# Mutating a minibinder against an Amycolatopsis CHAP domain-containing protein

The target is a CHAP domain-containing protein from Amycolatopsis.

Target sequence: MRHALRFCGILLTLSAALVATPANAAQAPAVNRYAPGECTWWASARRAEVGRPIPQVWGNAKTWDDFARRDGYAVDQTPAVGAIMQSDAGSLGHVAVVETVDADGRWQVSEMNQVAWNVVSYRTFTAAQAASYDFIH

Starting binder: MILRFKFEPNRLARKTLKSGVIVSAFRIGDRVMIAVWDPKTKTSIQATGDDDADDDIEVEVEDDD

Predicted structure:
């Protein structure tokens, strides 16, 4: 089966190698208005993939906790799978997506632009380190 | 045109088209996300599918003139 995407005058067709899914989550295209290659883009894309999309208008990562609260999302200090880790550090802030939380309270994120523009990487944190971040659910 | 992406573990695969559009592939466990970025409009679309083969990821791109 082929999926076809039309965007910017380009027709994309996904190969059969990407398609054999018996009952998995949606493969439908999702529009992402956050800046390409940035941490905000990745968090938006990952949320859409796990079926928990966010508004496309939250701006720089530094303001995401405020906009998330305004838009009715729970924001707290607790990492959970699928939550957005938000930090005010640096001039524009940073966001990542929690991928795992293990039994001893360590938590792992996926993120973009932590290492370099447009590069996905992973970090693991201790339970105590969660106090330094907001988590948007 | 067929874009073929090879993945090394934990590495980005991307290609820039002559138009400036960037097509990227991101491996997430046993799934792959394909993203198309237009730097002129600062907008992208992405789609995700299962990676059920060990082969390279192929994305067919057809330019509308």

All structures and outcomes here are computed predictions, with nothing measured in a lab.

## Design 1: V36I

How does the binder mutation V36I look for binding? Unremarkable: predicted binding is about the same as for the parent, the best design so far. Neither version has a reliable pose on the target, so the extra carbon in strand 4 cannot be tied to a contact. The starting binder remains the parent.

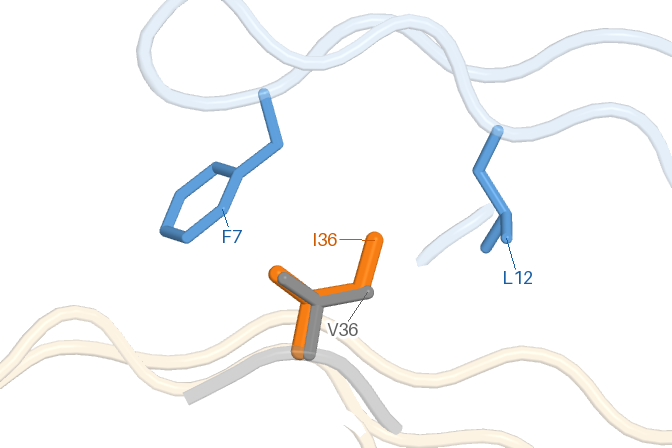
V36I near target F7 and L12, with the old side chain gray, the new one orange and target residues blue. Here and below, any dashes link polar atoms that lie close in one sampled model; the text goes by what most predictions agree on, which may be fewer bonds.

## Design 2: Q46L, D64N

How does Q46L with D64N compare with the parent in affinity? It is predicted to fall short. Binder strand 5 loses an amide and the tail loses a charge, but without a dependable pose, contacts cannot explain why. Both mutations are dropped.

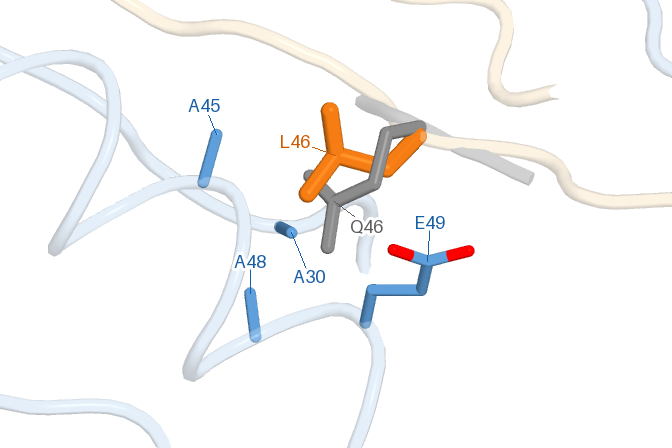
Q46L with target A30, A45 and E49, the old binder overlaid on the new pose.

## Design 3: F26K, I28R

Is F26K with I28R an improvement? No, it is a predicted step backward, and the parent stays. Two hydrophobic side chains in binder strand 3 become positively charged, which could be costly if they need to be buried. Placement on the target is uncertain before and after.

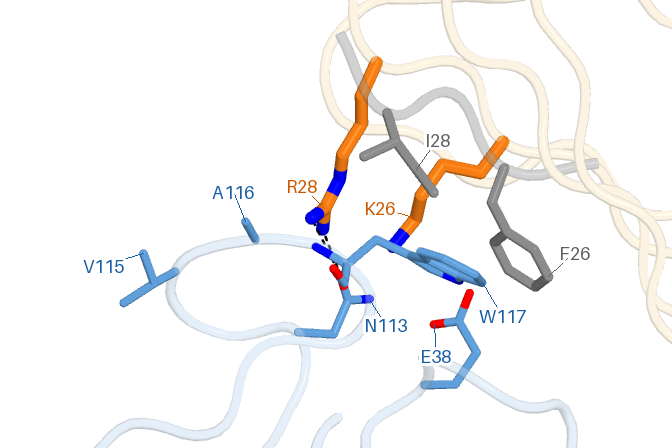
F26K and I28R with target E38, V115 and W117, the old binder overlaid on the new pose.

## Design 4: W37N

Following W37N, how does the binder compare with the parent? It is predicted to bind worse, so the tryptophan stays. A small amide replaces a large aromatic group in strand 4, but neither model is reliable enough to show a cause.

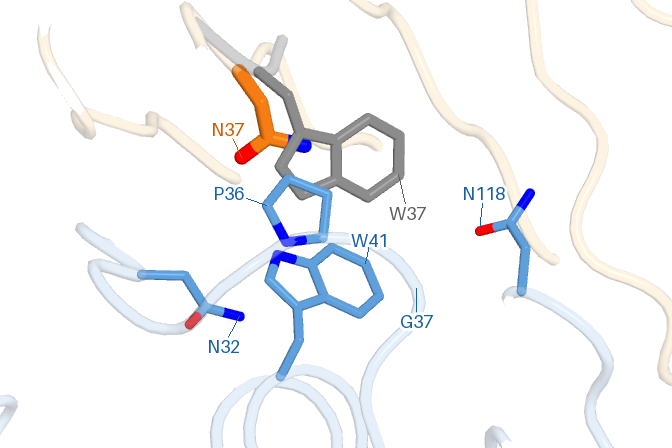
W37N with target N32, P36, W41 and N118.

## Design 5: S44Y

Does S44Y weaken or strengthen the association? It weakens the modelled association and is set aside. Tyrosine adds considerable bulk to binder strand 5, though with both poses uncertain, crowding is only a guess.

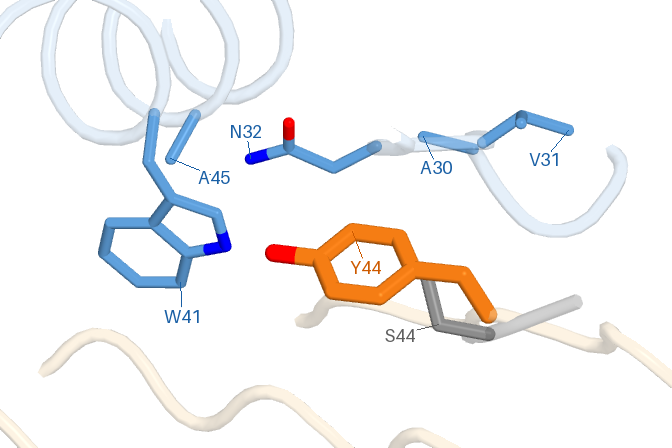
S44Y with target V31, N32 and W41, the old binder overlaid on the new pose.

## Design 6: F26L

If a colleague asks whether F26L binds more poorly or more strongly than the parent, what is the answer? Far more strongly, by prediction, and it becomes the new parent.

A well-defined pose now appears, with binder L26 in strand 3 resting against target W42 and V120. Leucine is hydrophobic like phenylalanine but smaller and more flexible, so it may fit this nonpolar patch where the ring gets in the way.

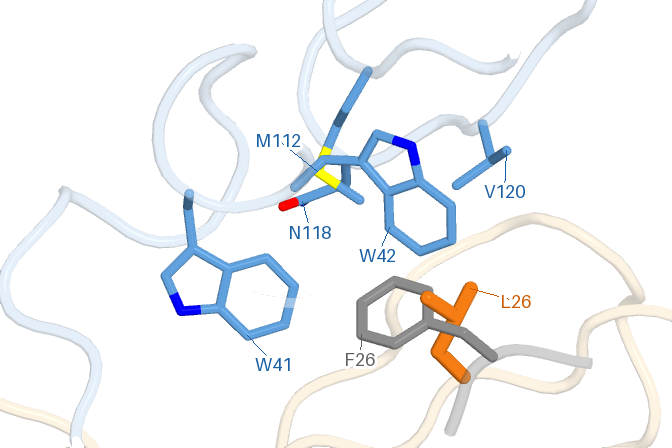
F26L with target W41, W42 and V120.

## Design 7: R31F, Q46F, D51F, I57W

How do R31F, Q46F, D51F and I57W look together? Very poor: predicted binding deteriorates sharply, and none is kept.

In the parent, binder R31 forms a salt bridge with target E49, despite the nearby positive charge of target R46. Binder Q46 hydrogen-bonds to target N32 and the backbones of A30 and A45. Binder D51 grazes target A17, and binder I57 has no lasting contact. The variant has no reliable pose. Aromatic rings probably replace those polar contacts poorly, but no single mutation can be blamed.

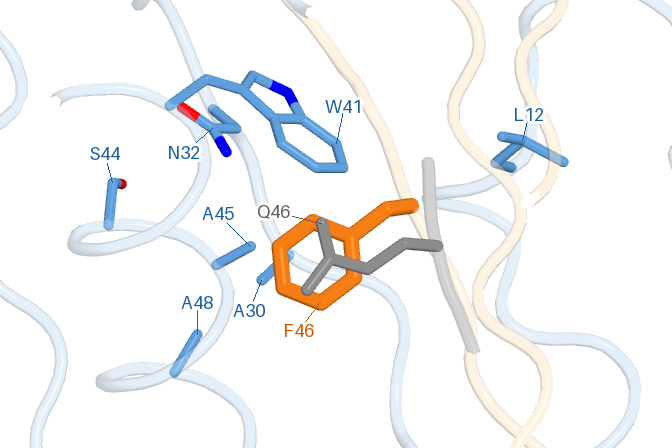
Q46F with target A30, N32, W41 and A45.

## Design 8: L12E, L26E, R31H, E60M

How does a design with L12E, L26E, R31H and E60M compare in affinity? It is predicted to fall far short of the parent and is discarded.

The defined pose disappears. In the parent, binder L12 lies against target W41 and N118, and binder L26 against target W42 and V120, largely nonpolar surroundings for a glutamate. The other two mutations remove the binder's salt-bridge partners for target E49 and R2. Any of these changes could contribute.

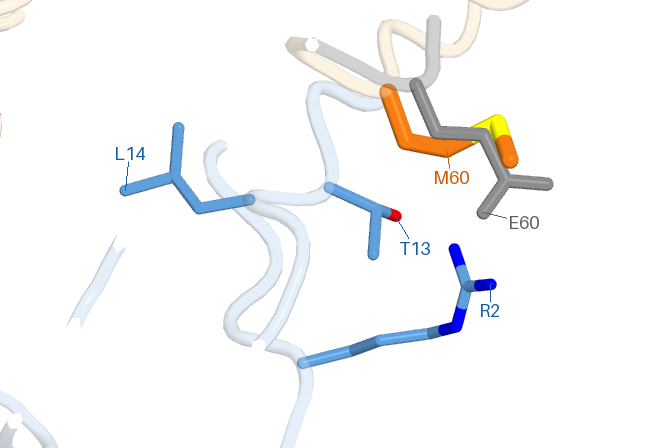
E60M with target R2, T13 and L14, the variant overlaid on the parent's pose.

## Design 9: L12M, Q46V

Is L12M with Q46V an improvement? Yes, predicted binding improves, and both mutations carry forward.

Binder M12, in a loop, keeps leucine's contacts with target W41 and N118 and also reaches P36 and M112. Binder V46 gives up glutamine's side-chain hydrogen bonds, retains the backbone bond to target A30 and meets target W41. Elsewhere, binder M33 trades target W41 for W42, and binder I45 gains target V31. Better hydrophobic packing around the tryptophans is a plausible cause, though the credit belongs to the pair.

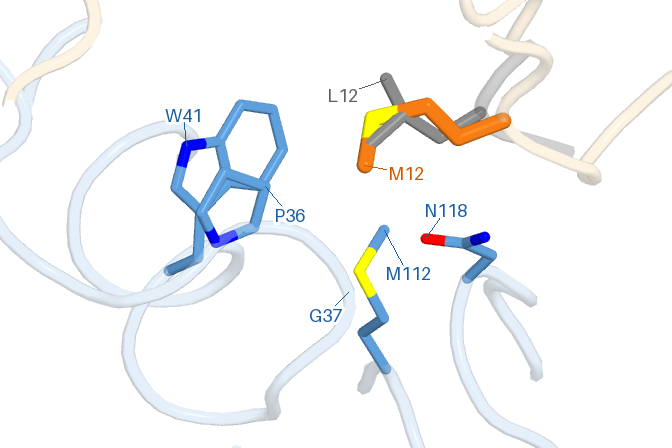
L12M with target P36, W41, M112 and N118.

## Design 10: A13V

Following A13V, how does the binder compare with the parent? It is expected to bind worse, so alanine stays. Neither residue makes steady contact from this spot in strand 2, but neighbouring binder R14 loses its hydrogen bond to the backbone of target P36. The branched valine may disturb the local geometry.

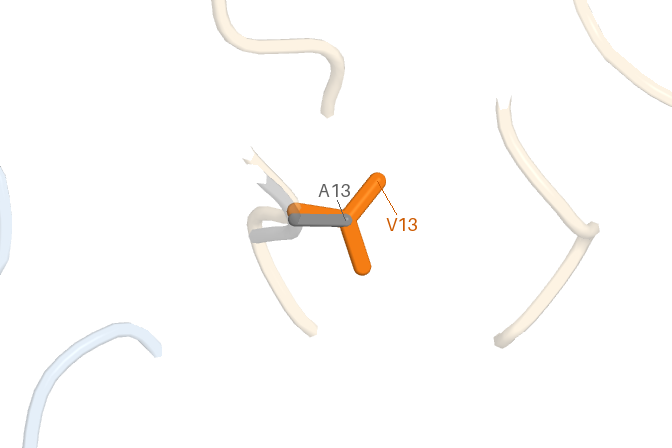
A13V, with no target residue close enough to draw.

## Design 11: R11T, V61M

Does R11T with V61M weaken or strengthen the association? The pair weakens it in the prediction and is not kept.

Binder R11 rests on target V119, whereas threonine only brushes N118 and V119. Binder V61 sits against target L12, whereas methionine finds no steady partner. The pose also shifts: despite some new packing, the binder loses contacts with target I10, L14 and M112, and its R4 approaches the like-charged target R2. Either mutation could be responsible.

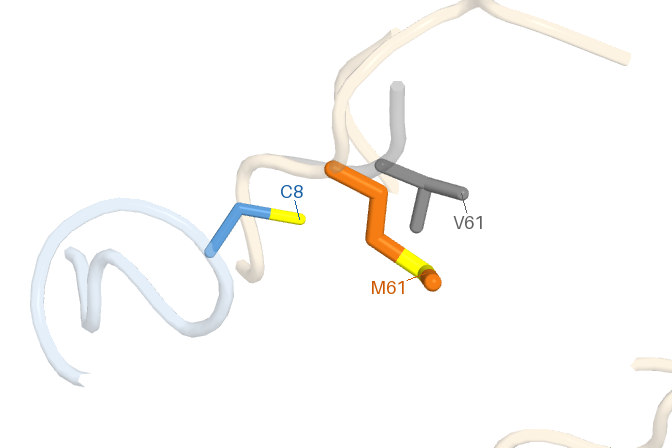
V61M with target C8, the old binder overlaid on the new pose.

## Design 12: D51V

Should a colleague expect D51V to bind more poorly or more strongly than the parent? Far more poorly, according to the prediction, so aspartate stays. This binder loop position touches target L18 either way, and binder V61 even gains contact with target I10. The contacts do not explain so large a drop.

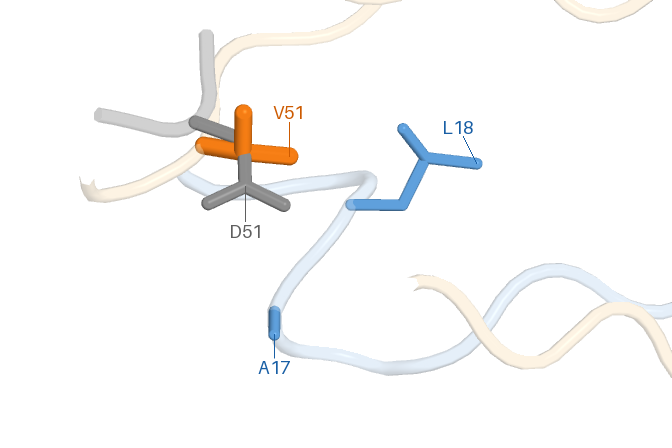
D51V with target A17 and L18.

## Design 13: D63V

How does D63V look for binding? Poor: predicted binding deteriorates, and the parent stands. Binder D63 in strand 6 only skims target G9 and I10, and valine skims G9 alone. Such marginal contacts offer little explanation.

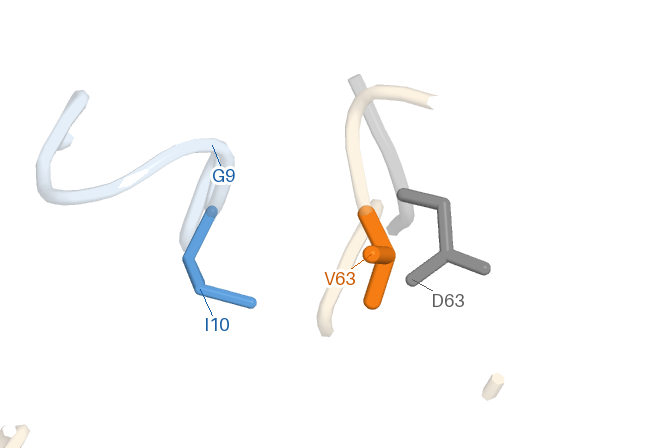
D63V with target G9 and I10.

## Design 14: L26A, T41R, T43V, G49I

How does a design with L26A, T41R, T43V and G49I compare in affinity? It is predicted to outperform the parent, and all four mutations carry forward.

Binder G49 only grazes target L18, while isoleucine supplies a side chain that reaches target H3 and L14. Binder R41 lies against target C8, replacing threonine's faint contact with R33. Binder V43 keeps threonine's packing against target R33 without the hydrogen bond. Binder A26 loses leucine's contacts with target W42 and V120, which suggests that design 6 owes much to simply removing phenylalanine.

Elsewhere, binder T48 and M12 gain backbone bonds to target Q27 and N118, respectively, and binder M33 regains target W41. Binder M12 also loses its packing against target P36, W41 and M112. The net gain cannot be assigned to one mutation.

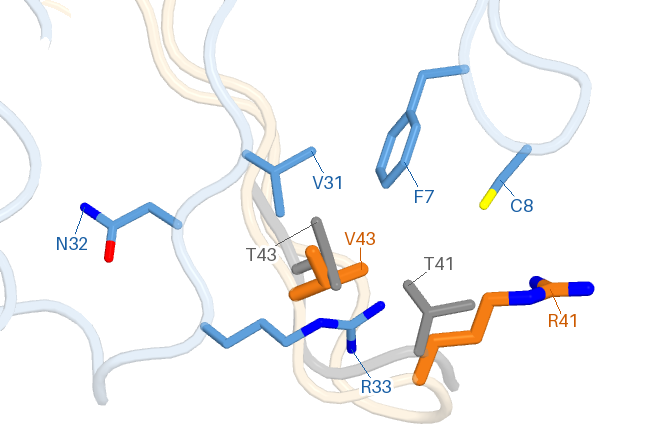
T43V and T41R with target F7, C8 and R33.

## Design 15: M12L, A13P, R41T, I49G

Is the combination of M12L, A13P, R41T and I49G an improvement? No, it is a large predicted step backward, and the parent stays.

No reliable pose remains. Three mutations restore earlier residues, two of them removing side chains that touch target C8, H3 and L14. Binder A13 has no steady contact, but proline there could distort the backbone beside binder position 12, which hydrogen-bonds to target N118. These possibilities cannot be separated.

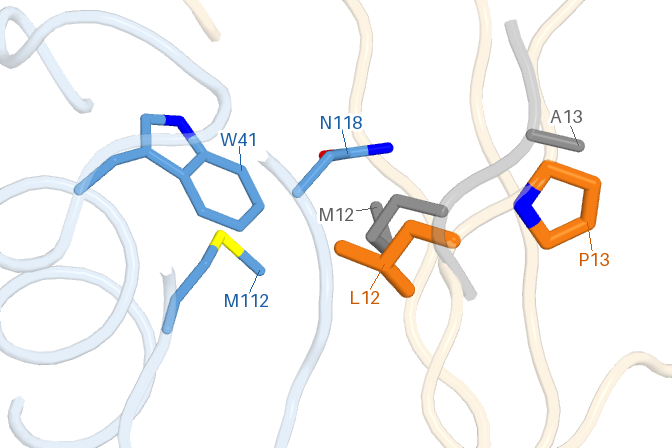
M12L and A13P with target W41, M112 and N118.

## Design 16: I28V, I34V, S44A, D63E

Following I28V, I34V, S44A and D63E, how does the binder compare with the parent? It is predicted to bind far worse, and the mutations are dropped.

In the parent, binder I28 contacts target W42 and V120, and binder I34 contacts target L14. Binder S44 pairs its backbone with target N32 and hydrogen-bonds to W41, while binder D63 only brushes target G9 and I10. The variant has no dependable pose. Trimming two hydrophobic side chains and removing a hydroxyl may add up, however conservative each change seems.

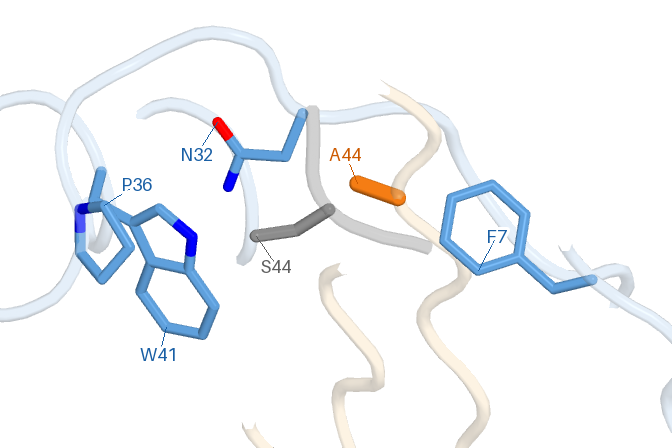
S44A with target N32, P36 and W41, the variant overlaid on the parent's pose.

## Which design comes out best?

Design 14 does, with predicted binding far better than at the start. Its net mutations are L12M, F26A, T41R, T43V, Q46V and G49I.

Final binder: MILRFKFEPNRMARKTLKSGVIVSAARIGDRVMIAVWDPKRKVSIVATIDDDADDDIEVEVEDDD

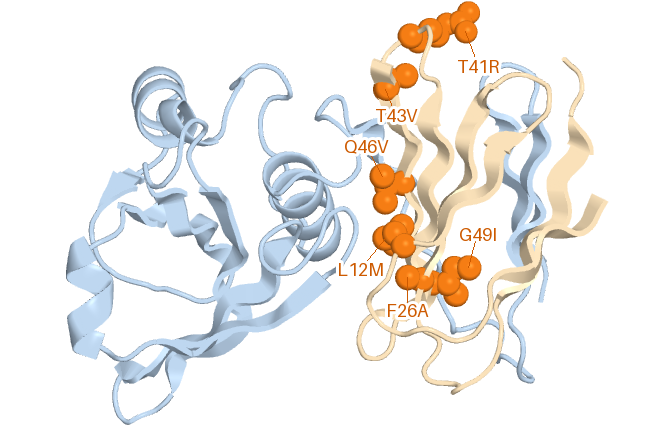
The final complex, with the target pale blue, the binder pale orange and side chains that differ from the start as orange spheres.

## What does this target want from a binder?

The predictions favor backbone pairing in three places. Binder N10 and M12 pair with target V120 and N118. Binder S44, V46 and T48 pair with target N32, A30 and Q27. Binder E60, E62 and D64 pair with target T13, L11 and G9.

They also favor hydrophobic side chains on two surfaces. Binder I28, M33, A35 and V46 cover target W41 and W42, while binder L17, V21, I34, V36, I45, I49, V59 and V61 meet target F7, I10, L12 and L14. Polar contacts complete the modelled interface: binder R31, E60 and D64 form salt bridges with target E49, R2 and R6, respectively, and binder S44 hydrogen-bonds to target W41. Most of these positions are never tested alone.

At binder position 26, the predictions favor leucine over phenylalanine, and alanine serves in the final combination. They disfavor the single mutations A13V, D63V and especially D51V, so added hydrophobicity is no general remedy. W37N and S44Y also fare worse in the starting binder. Less certainly, because the mutations come in groups, the predictions argue against charges at binder positions 12, 26 and 28, aromatic rings at 31 and 46, and shortening several interface side chains at once.